# Mutations in a Minibinder Directed at a DUF2007 Protein

The target was a DUF2007 domain-containing protein from Alphaproteobacteria.

Target sequence: MHTVLTTNDPVKLSYAQALLTDSGIESVVADGFTSVVEGSLGILPRRLMVLHEDGEAALGLLRDAGIVTP

Starting binder sequence: HNRLYRELKRVIREVKRAIRGADRKSRRILRAMYRTIEQILQEIKEHGYSKEEKDYLIEQLIKHAEKFLKRVKSQ

Predicted complex (target, then binder):
Amino acid sequence: MHTVLTTNDPVKLSYAQALLTDSGIESVVADGFTSVVEGSLGILPRRLMVLHEDGEAALGLLRDAGIVTP
Amino acid sequence: HNRLYRELKRVIREVKRAIRGADRKSRRILRAMYRTIEQILQEIKEHGYSKEEKDYLIEQLIKHAEKFLKRVKSQ
């Protein structure tokens, strides 16, 4: 598994995952269930992870969308 | 309360309208934002978020959607 984004912004995270899904790349959110519980919105970072073989393609898509820096 | 939802509705209409006129790359970005709005709104329905948490999420949705709309216009 490869981490392609670490963020505490729930909208950015959801948007990044939606973009990958639309492009046919499977992803999982690490620590996602912990941050939804309470009072942790916008504070605890979560990681968007993809299969190792998808890492370059996923980063390319996220960069093109302006989500991650080159 | 009611004002944030009105602002969100207007932004949603702008995103939908922009999708029709966008090039292929911009359309992909805007569709992902539209899906994000739907997903976050569904999460608000399903989870017992406080009023402050709901307002935060809606404000963040508006902020991100407006940023993408502005980016698409400026390219």

Every structure and binding outcome described here was computed rather than measured.

## 1. Histidine in place of Ile40

With histidine in place of the binder's Ile40, binding was predicted to be enhanced. The isoleucine, in helix 2, had only grazed target Pro10 and Ser14. Histidine packed against both, reached target Val11 and hydrogen-bonded to Ser14, which lost its bond to binder Gln39. A polar ring plausibly suited this mixture of hydroxyl and hydrocarbon. The mutant became the parent sequence.

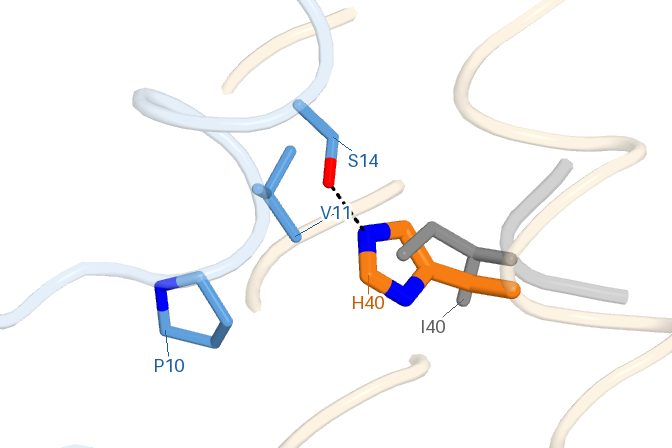
Histidine (orange) in place of Ile40 (gray), with target Pro10, Val11 and Ser14 (blue). Dashes in these pictures mark polar contacts in a single prediction; the description keeps to bonds found in a majority of the models.

## 2. Leucine in place of Gln60

After leucine was put in place of Gln60, the binder likely bound far more loosely. From helix 3, the glutamine had hydrogen-bonded to target Asp9 while resting against target Val11. The mutant gave no reliable model of the complex, perhaps because leucine offered the carboxylate no polar partner. The parent sequence was kept.

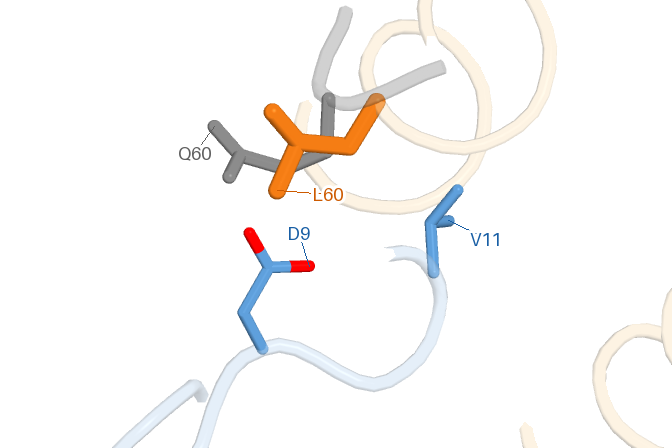
Leucine in place of Gln60, with target Asp9 and Val11.

## 3. Valine in place of Thr36

Valine in place of Thr36 yielded a binder expected to grip less firmly than the parent sequence. This helix 2 threonine had touched target Val11, Ser14 and Tyr15 and hydrogen-bonded to the Tyr15 backbone. Valine, similar in size but lacking the hydroxyl, lost that bond and the Val11 contact. Binder Arg28 also parted from target Leu19, and binder Tyr56 from target Leu41 and Gly42, suggesting that the hydroxyl helped seat the binder. Threonine was retained.

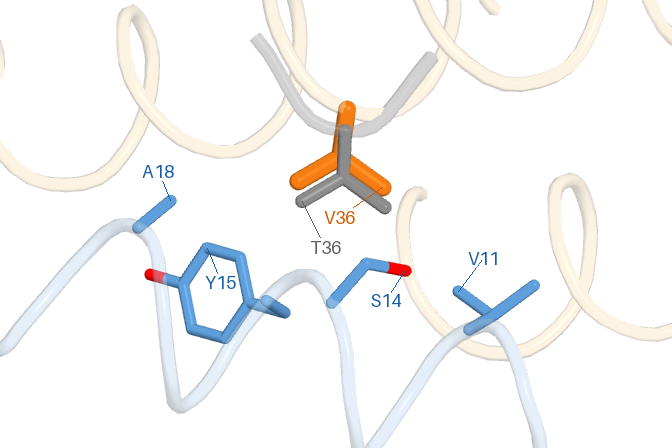
Valine in place of Thr36, with target Val11, Ser14, Tyr15 and Ala18.

## 4. Mutations at Lys25, Glu53 and Phe68

Histidine in place of Lys25, valine in place of Glu53 and isoleucine in place of Phe68 rendered the binder much less potent in predicted binding. Lys25, in helix 2, had made no steady contact. In helix 3, Glu53 had bonded to the backbone of target Gly39 and lain against target Leu41, while Phe68 had met target Tyr15. The mutant could not be placed with confidence and was discarded, with no single mutation identifiable as the cause.

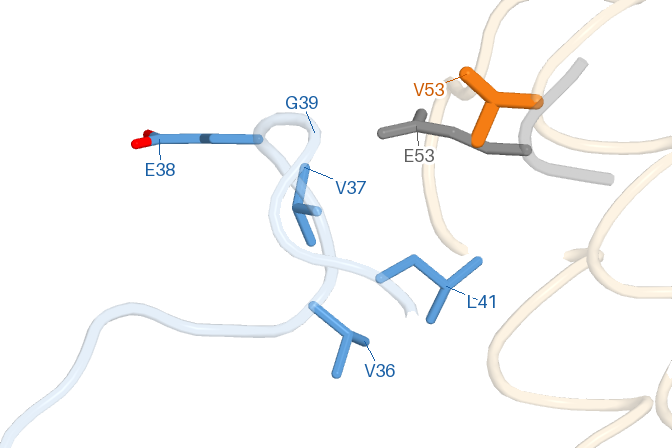
Valine in place of Glu53, superposed on the parent pose, with target Val36, Val37, Glu38, Gly39 and Leu41.

## 5. Lysine in place of Arg31

Lysine in place of Arg31, within helix 2, had a neutral influence on modelled binding. Arginine had merely brushed target Asp22, and lysine kept the positive charge without a lasting contact, so little appeared to depend on this interaction. The parent sequence was unchanged.

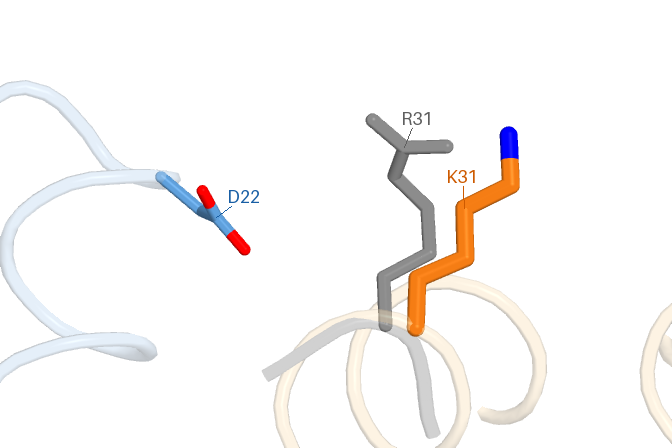
Lysine in place of Arg31, with target Asp22.

## 6. Tyrosine in place of Gln60

With tyrosine in place of Gln60, predicted binding was sharply reduced. No dependable pose remained to replace the glutamine's contacts with target Asp9 and Val11. Since tyrosine, unlike leucine, could donate a hydrogen bond, the site seemed to require glutamine's shape as well as its polarity. Glutamine stayed.

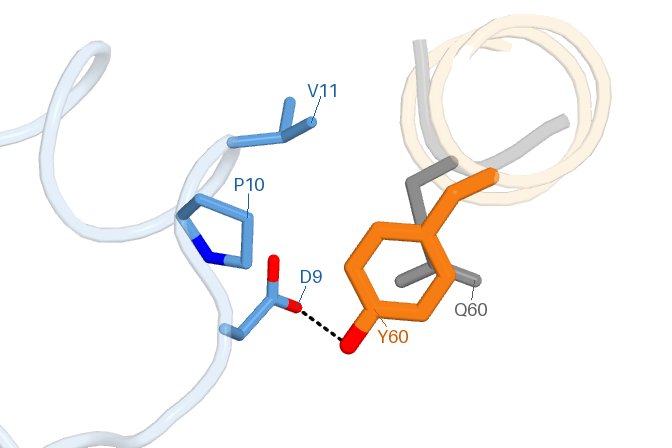
Tyrosine in place of Gln60, with target Asp9, Pro10 and Val11.

## 7. Threonine in place of Arg71

After threonine was put in place of Arg71, the binder likely bound much as before. Late in helix 3, arginine had hydrogen-bonded to the backbone of target Asp64 and Ala65 and leaned on Ala65. Threonine made no persistent contact, implying that those bonds added little, possibly because water could satisfy the same groups. The mutation was not carried forward.

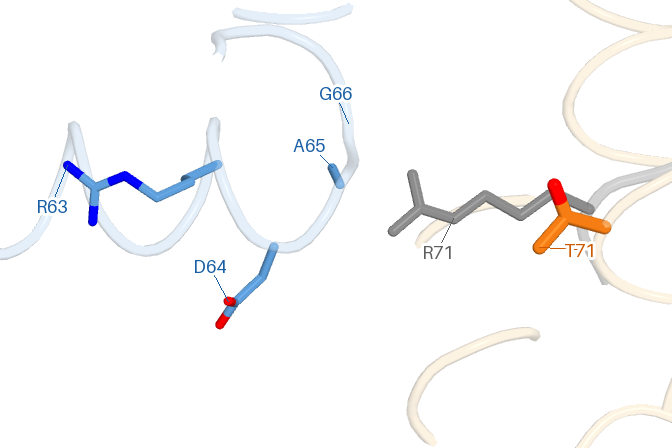
Threonine in place of Arg71, with target Arg63, Asp64, Ala65 and Gly66.

## 8. Mutations at Tyr56, Leu61 and Phe68

Leucine in place of Tyr56, aspartate in place of Leu61 and leucine in place of Phe68 yielded a binder predicted to grip far less firmly. Along helix 3, Tyr56 had covered target Pro10, Leu41 and Gly42, while binder Leu61 and Phe68 had met target Val11 and Tyr15, respectively. No convincing complex emerged, and the mutant was dropped. A charge beside Val11 was a plausible cause, although it was not tested alone.

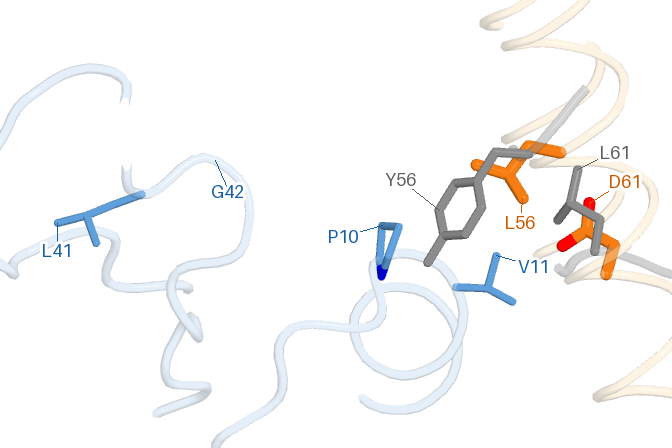
Leucine in place of Tyr56 and aspartate in place of Leu61, with target Pro10, Val11, Leu41 and Gly42.

## 9. Phenylalanine in place of Leu61

Phenylalanine in place of Leu61 rendered the binder much less potent in computed binding. Leucine had fitted against target Val11, whereas the mutant's position was uncertain. Both side chains were hydrophobic, which suggested that the larger, rigid ring lacked room. Leucine was retained.

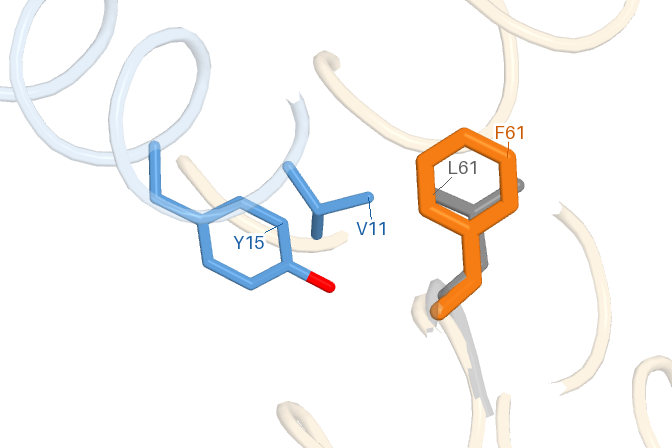
Phenylalanine in place of Leu61, with target Val11 and Tyr15.

## 10. Alanine in place of Phe68

Alanine in place of Phe68, within helix 3, strongly favored predicted binding. Phenylalanine had pressed against target Tyr15, which alanine scarcely reached. However, binder Lys25 gained a salt bridge to target Asp64, and binder Arg71 met target Gly66 and exchanged its backbone bond with target Ala65 for one with Arg63. Removing the ring may have let the helices settle better against the target's C-terminal segment. This mutant became the parent sequence.

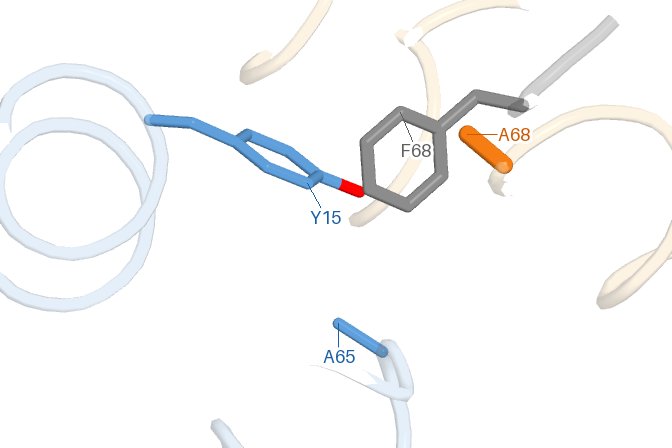
Alanine in place of Phe68, with target Tyr15 and Ala65.

## 11. Mutations at Arg35, Tyr56 and Leu57

With proline in place of Arg35, valine in place of Tyr56 and arginine in place of Leu57, binding was predicted to be greatly reduced. Arg35 had formed a salt bridge with target Asp22, Tyr56 had covered target Pro10, Leu41 and Gly42, and Leu57 had also touched Leu41. The mutant lacked a credible pose and was set aside. Proline could have distorted helix 2, and the other mutations could have spoiled the nonpolar packing of helix 3.

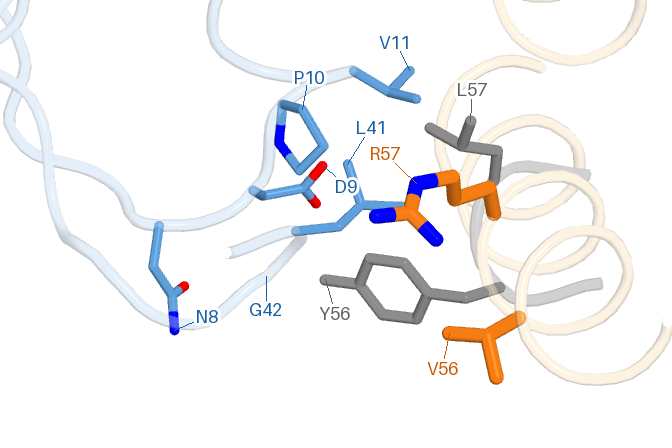
Arginine in place of Leu57 and valine in place of Tyr56, superposed on the parent pose, with target residues including Pro10, Leu41 and Gly42.

## 12. Lysine in place of Arg71

After lysine was put in place of Arg71, the binder likely bound about as tightly. Lysine still touched target Ala65 but gave up the contact with target Gly66 and the backbone bonds to target Arg63 and Asp64. Those bonds again appeared dispensable, and the parent sequence stood.

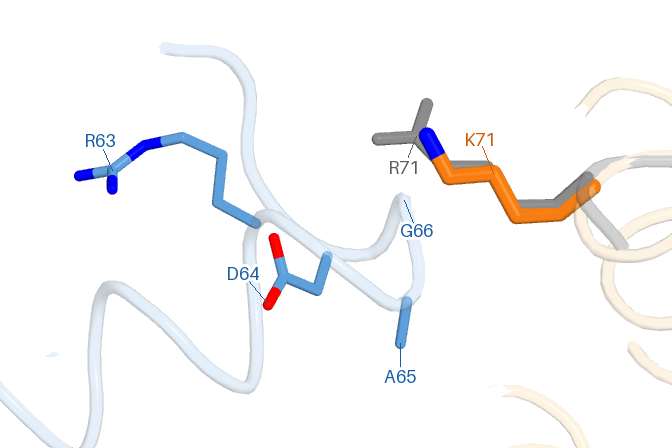
Lysine in place of Arg71, with target Arg63, Asp64, Ala65 and Gly66.

## 13. Mutations at Leu57, Gln60 and Arg71

Tryptophan in place of Leu57, histidine in place of Gln60 and tryptophan in place of Arg71 yielded a far weaker predicted grip. Trp57 met target Pro10 and Val11 instead of Leu41, and His60 lost the bond to target Asp9, although Trp71 still lay along target Asp64 to Gly66. The binder shifted, separating its Lys25, His40 and Glu53 from target Asp64, Val11 and Leu41, respectively. Added bulk and the lost bond may both have contributed. None of the mutations was kept.

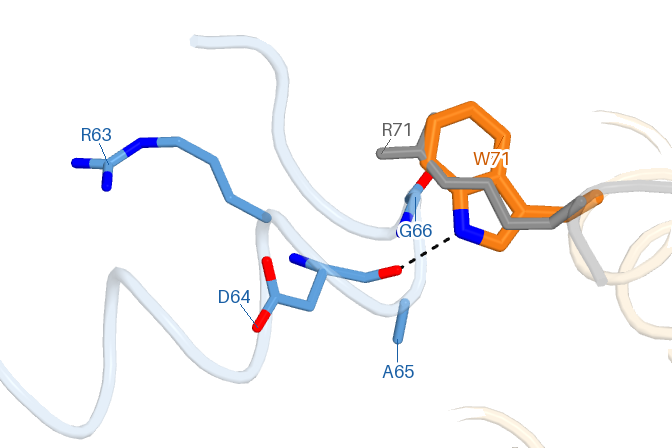
Tryptophan in place of Arg71, with target Arg63, Asp64, Ala65 and Gly66.

## 14. Mutations at His1, Glu59 and Arg71

Serine in place of His1, glycine in place of Glu59 and isoleucine in place of Arg71 rendered the binder more potent in predicted binding. Neither position 1, in the N-terminal loop, nor position 59, in helix 3, engaged the target steadily before or after. Isoleucine kept only the contact with target Ala65, a reasonable nonpolar match. The contacts did not explain the gain, and no mutation could be credited alone. All three entered the parent sequence.

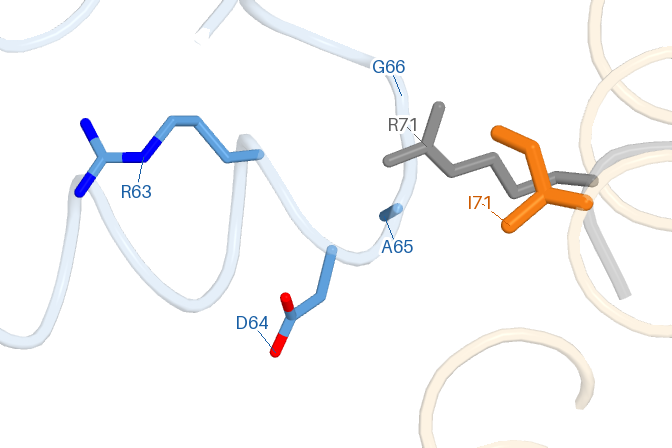
Isoleucine in place of Arg71, with target Arg63, Asp64, Ala65 and Gly66.

## 15. Mutations at Lys25, Leu57 and Leu61

Alanine in place of Lys25, phenylalanine in place of Leu57 and alanine in place of Leu61 strongly disfavored modelled binding. The salt bridge to target Asp64 vanished, Phe57 met target Pro10 instead of Leu41, and Ala61 hardly reached target Val11. Binder His40 and Tyr49 also lost their packing against target Ser14 and Leu41, respectively. These losses may have acted together, and the mutant was not adopted.

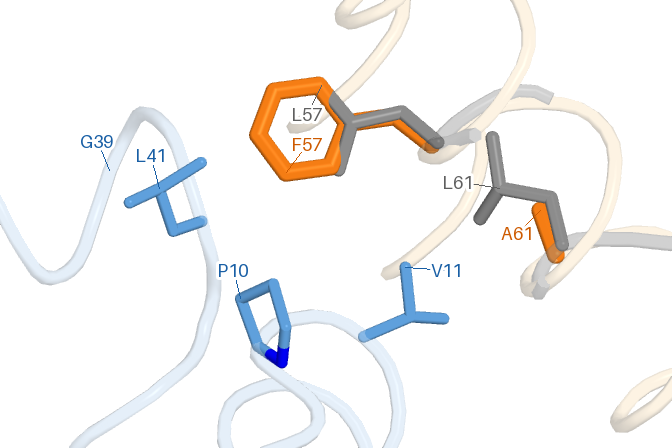
Phenylalanine in place of Leu57 and alanine in place of Leu61, with target Pro10, Val11, Gly39 and Leu41.

## 16. Glutamate in place of Met33

With glutamate in place of Met33, expected binding was greatly reduced. The helix 2 methionine had lain against target Tyr15, and the mutant gave no trustworthy pose. Burying a carboxylate beside the aromatic ring was probably costly. Methionine was retained.

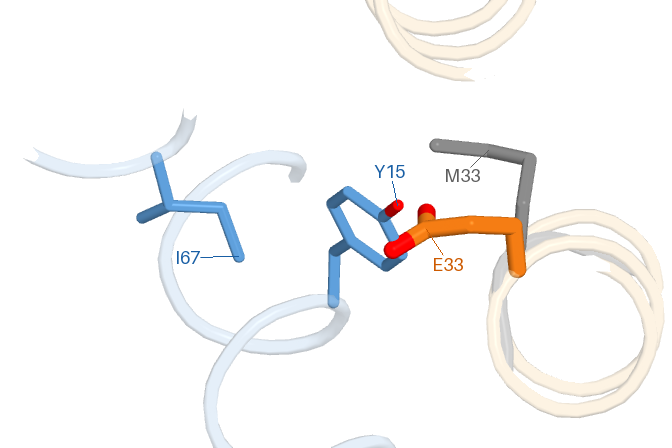
Glutamate in place of Met33, superposed on the parent pose, with target Tyr15 and Ile67.

## 17. Glutamate in place of Gln42

After glutamate was put in place of Gln42, the binder likely bound as before. Neither residue at this helix 2 position made steady contact with the target, which presumably explained why the charge was tolerated. The parent sequence was kept.

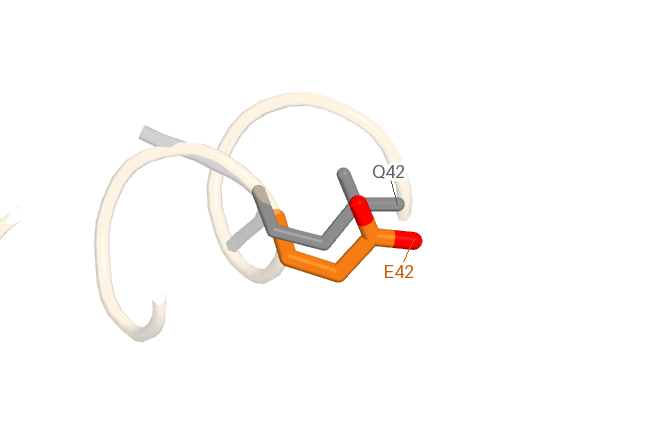
Glutamate in place of Gln42, with no target residue near enough to be drawn.

## 18. Tryptophan in place of Ile29

Tryptophan in place of Ile29 yielded a binder expected to grip far less firmly. Isoleucine, in helix 2, had rested on target Ala65, where the much larger indole may not have fitted. The mutant had no well-defined placement and was discarded.

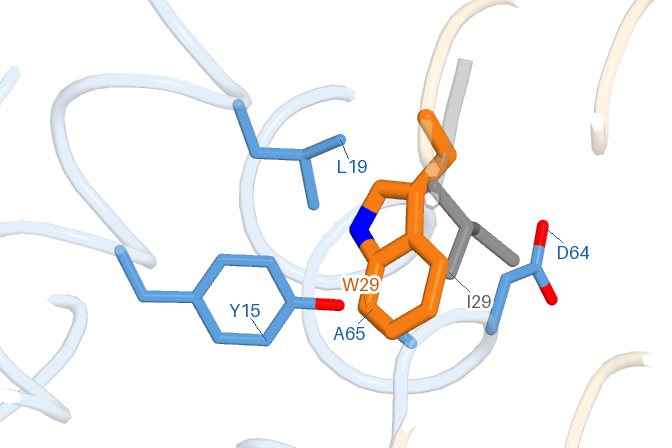
Tryptophan in place of Ile29, superposed on the parent pose, with target Tyr15, Leu19, Asp64 and Ala65.

## 19. Mutations at Lys25, Glu53 and Leu61

Arginine in place of Lys25, isoleucine in place of Glu53 and alanine in place of Leu61 rendered the binder much less potent in predicted binding. The original residues had engaged target Asp64, Leu41 and Val11, respectively, and no reliable complex was obtained. Every mutant altering binder Leu61 had fared badly, making that position a suspect, though the alanine was never tested alone. The parent sequence stood.

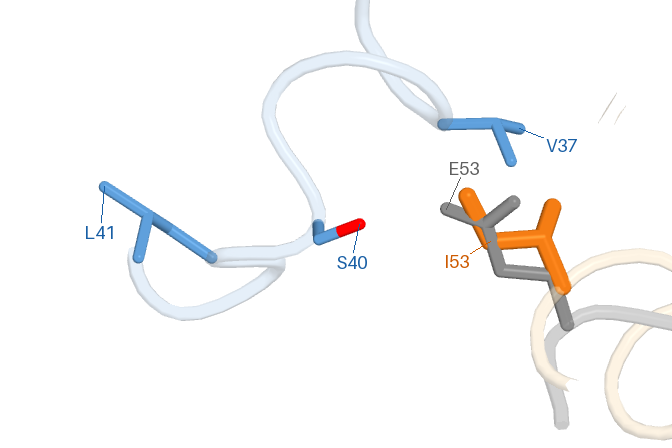
Isoleucine in place of Glu53, with target Val37, Ser40 and Leu41.

## The resulting design and the target's preferences

The best design was mutant 14, with serine in place of His1, histidine in place of Ile40, glycine in place of Glu59, alanine in place of Phe68 and isoleucine in place of Arg71. It was predicted to bind far better than the starting sequence, through a confidently modelled interface.

Final binder sequence: SNRLYRELKRVIREVKRAIRGADRKSRRILRAMYRTIEQHLQEIKEHGYSKEEKDYLIGQLIKHAEKALKIVKSQ

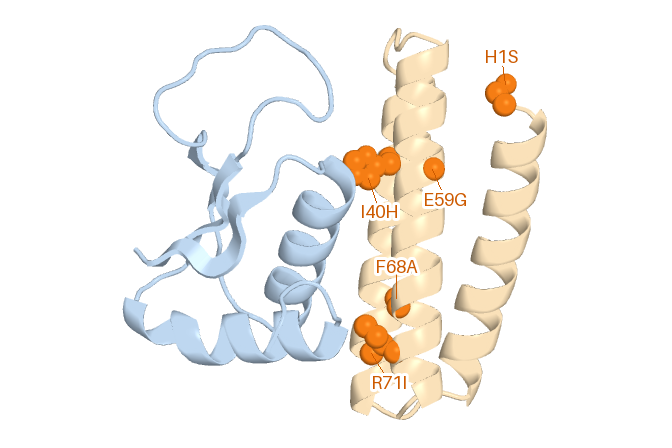
The final complex, with the target pale blue, the binder pale orange and side chains differing from the start as orange spheres.

The predictions favored closely fitted nonpolar packing supported by specific polar contacts. On binder helix 2, this meant Ile29 against target Ala65, Ala32 and Met33 against target Tyr15, threonine at position 36, and histidine at position 40 bonding to target Ser14. Binder Lys25 and Arg35 paired with target Asp64 and Asp22, although neither was mutated alone.

On helix 3, the predictions favored glutamine at position 60 for target Asp9, leucine at 61 for target Val11, and a small residue at 68. Binder His64, never varied, also bonded to Asp9, while Glu53, Tyr56, Leu57 and the loop residue Tyr49 gathered around target Leu41. Binder positions 31, 42 and 71 tolerated change. The models argued against aromatic bulk at 29, 61 and 68, a negative charge at 33, loss of the hydroxyl at 36, and replacement of Gln60.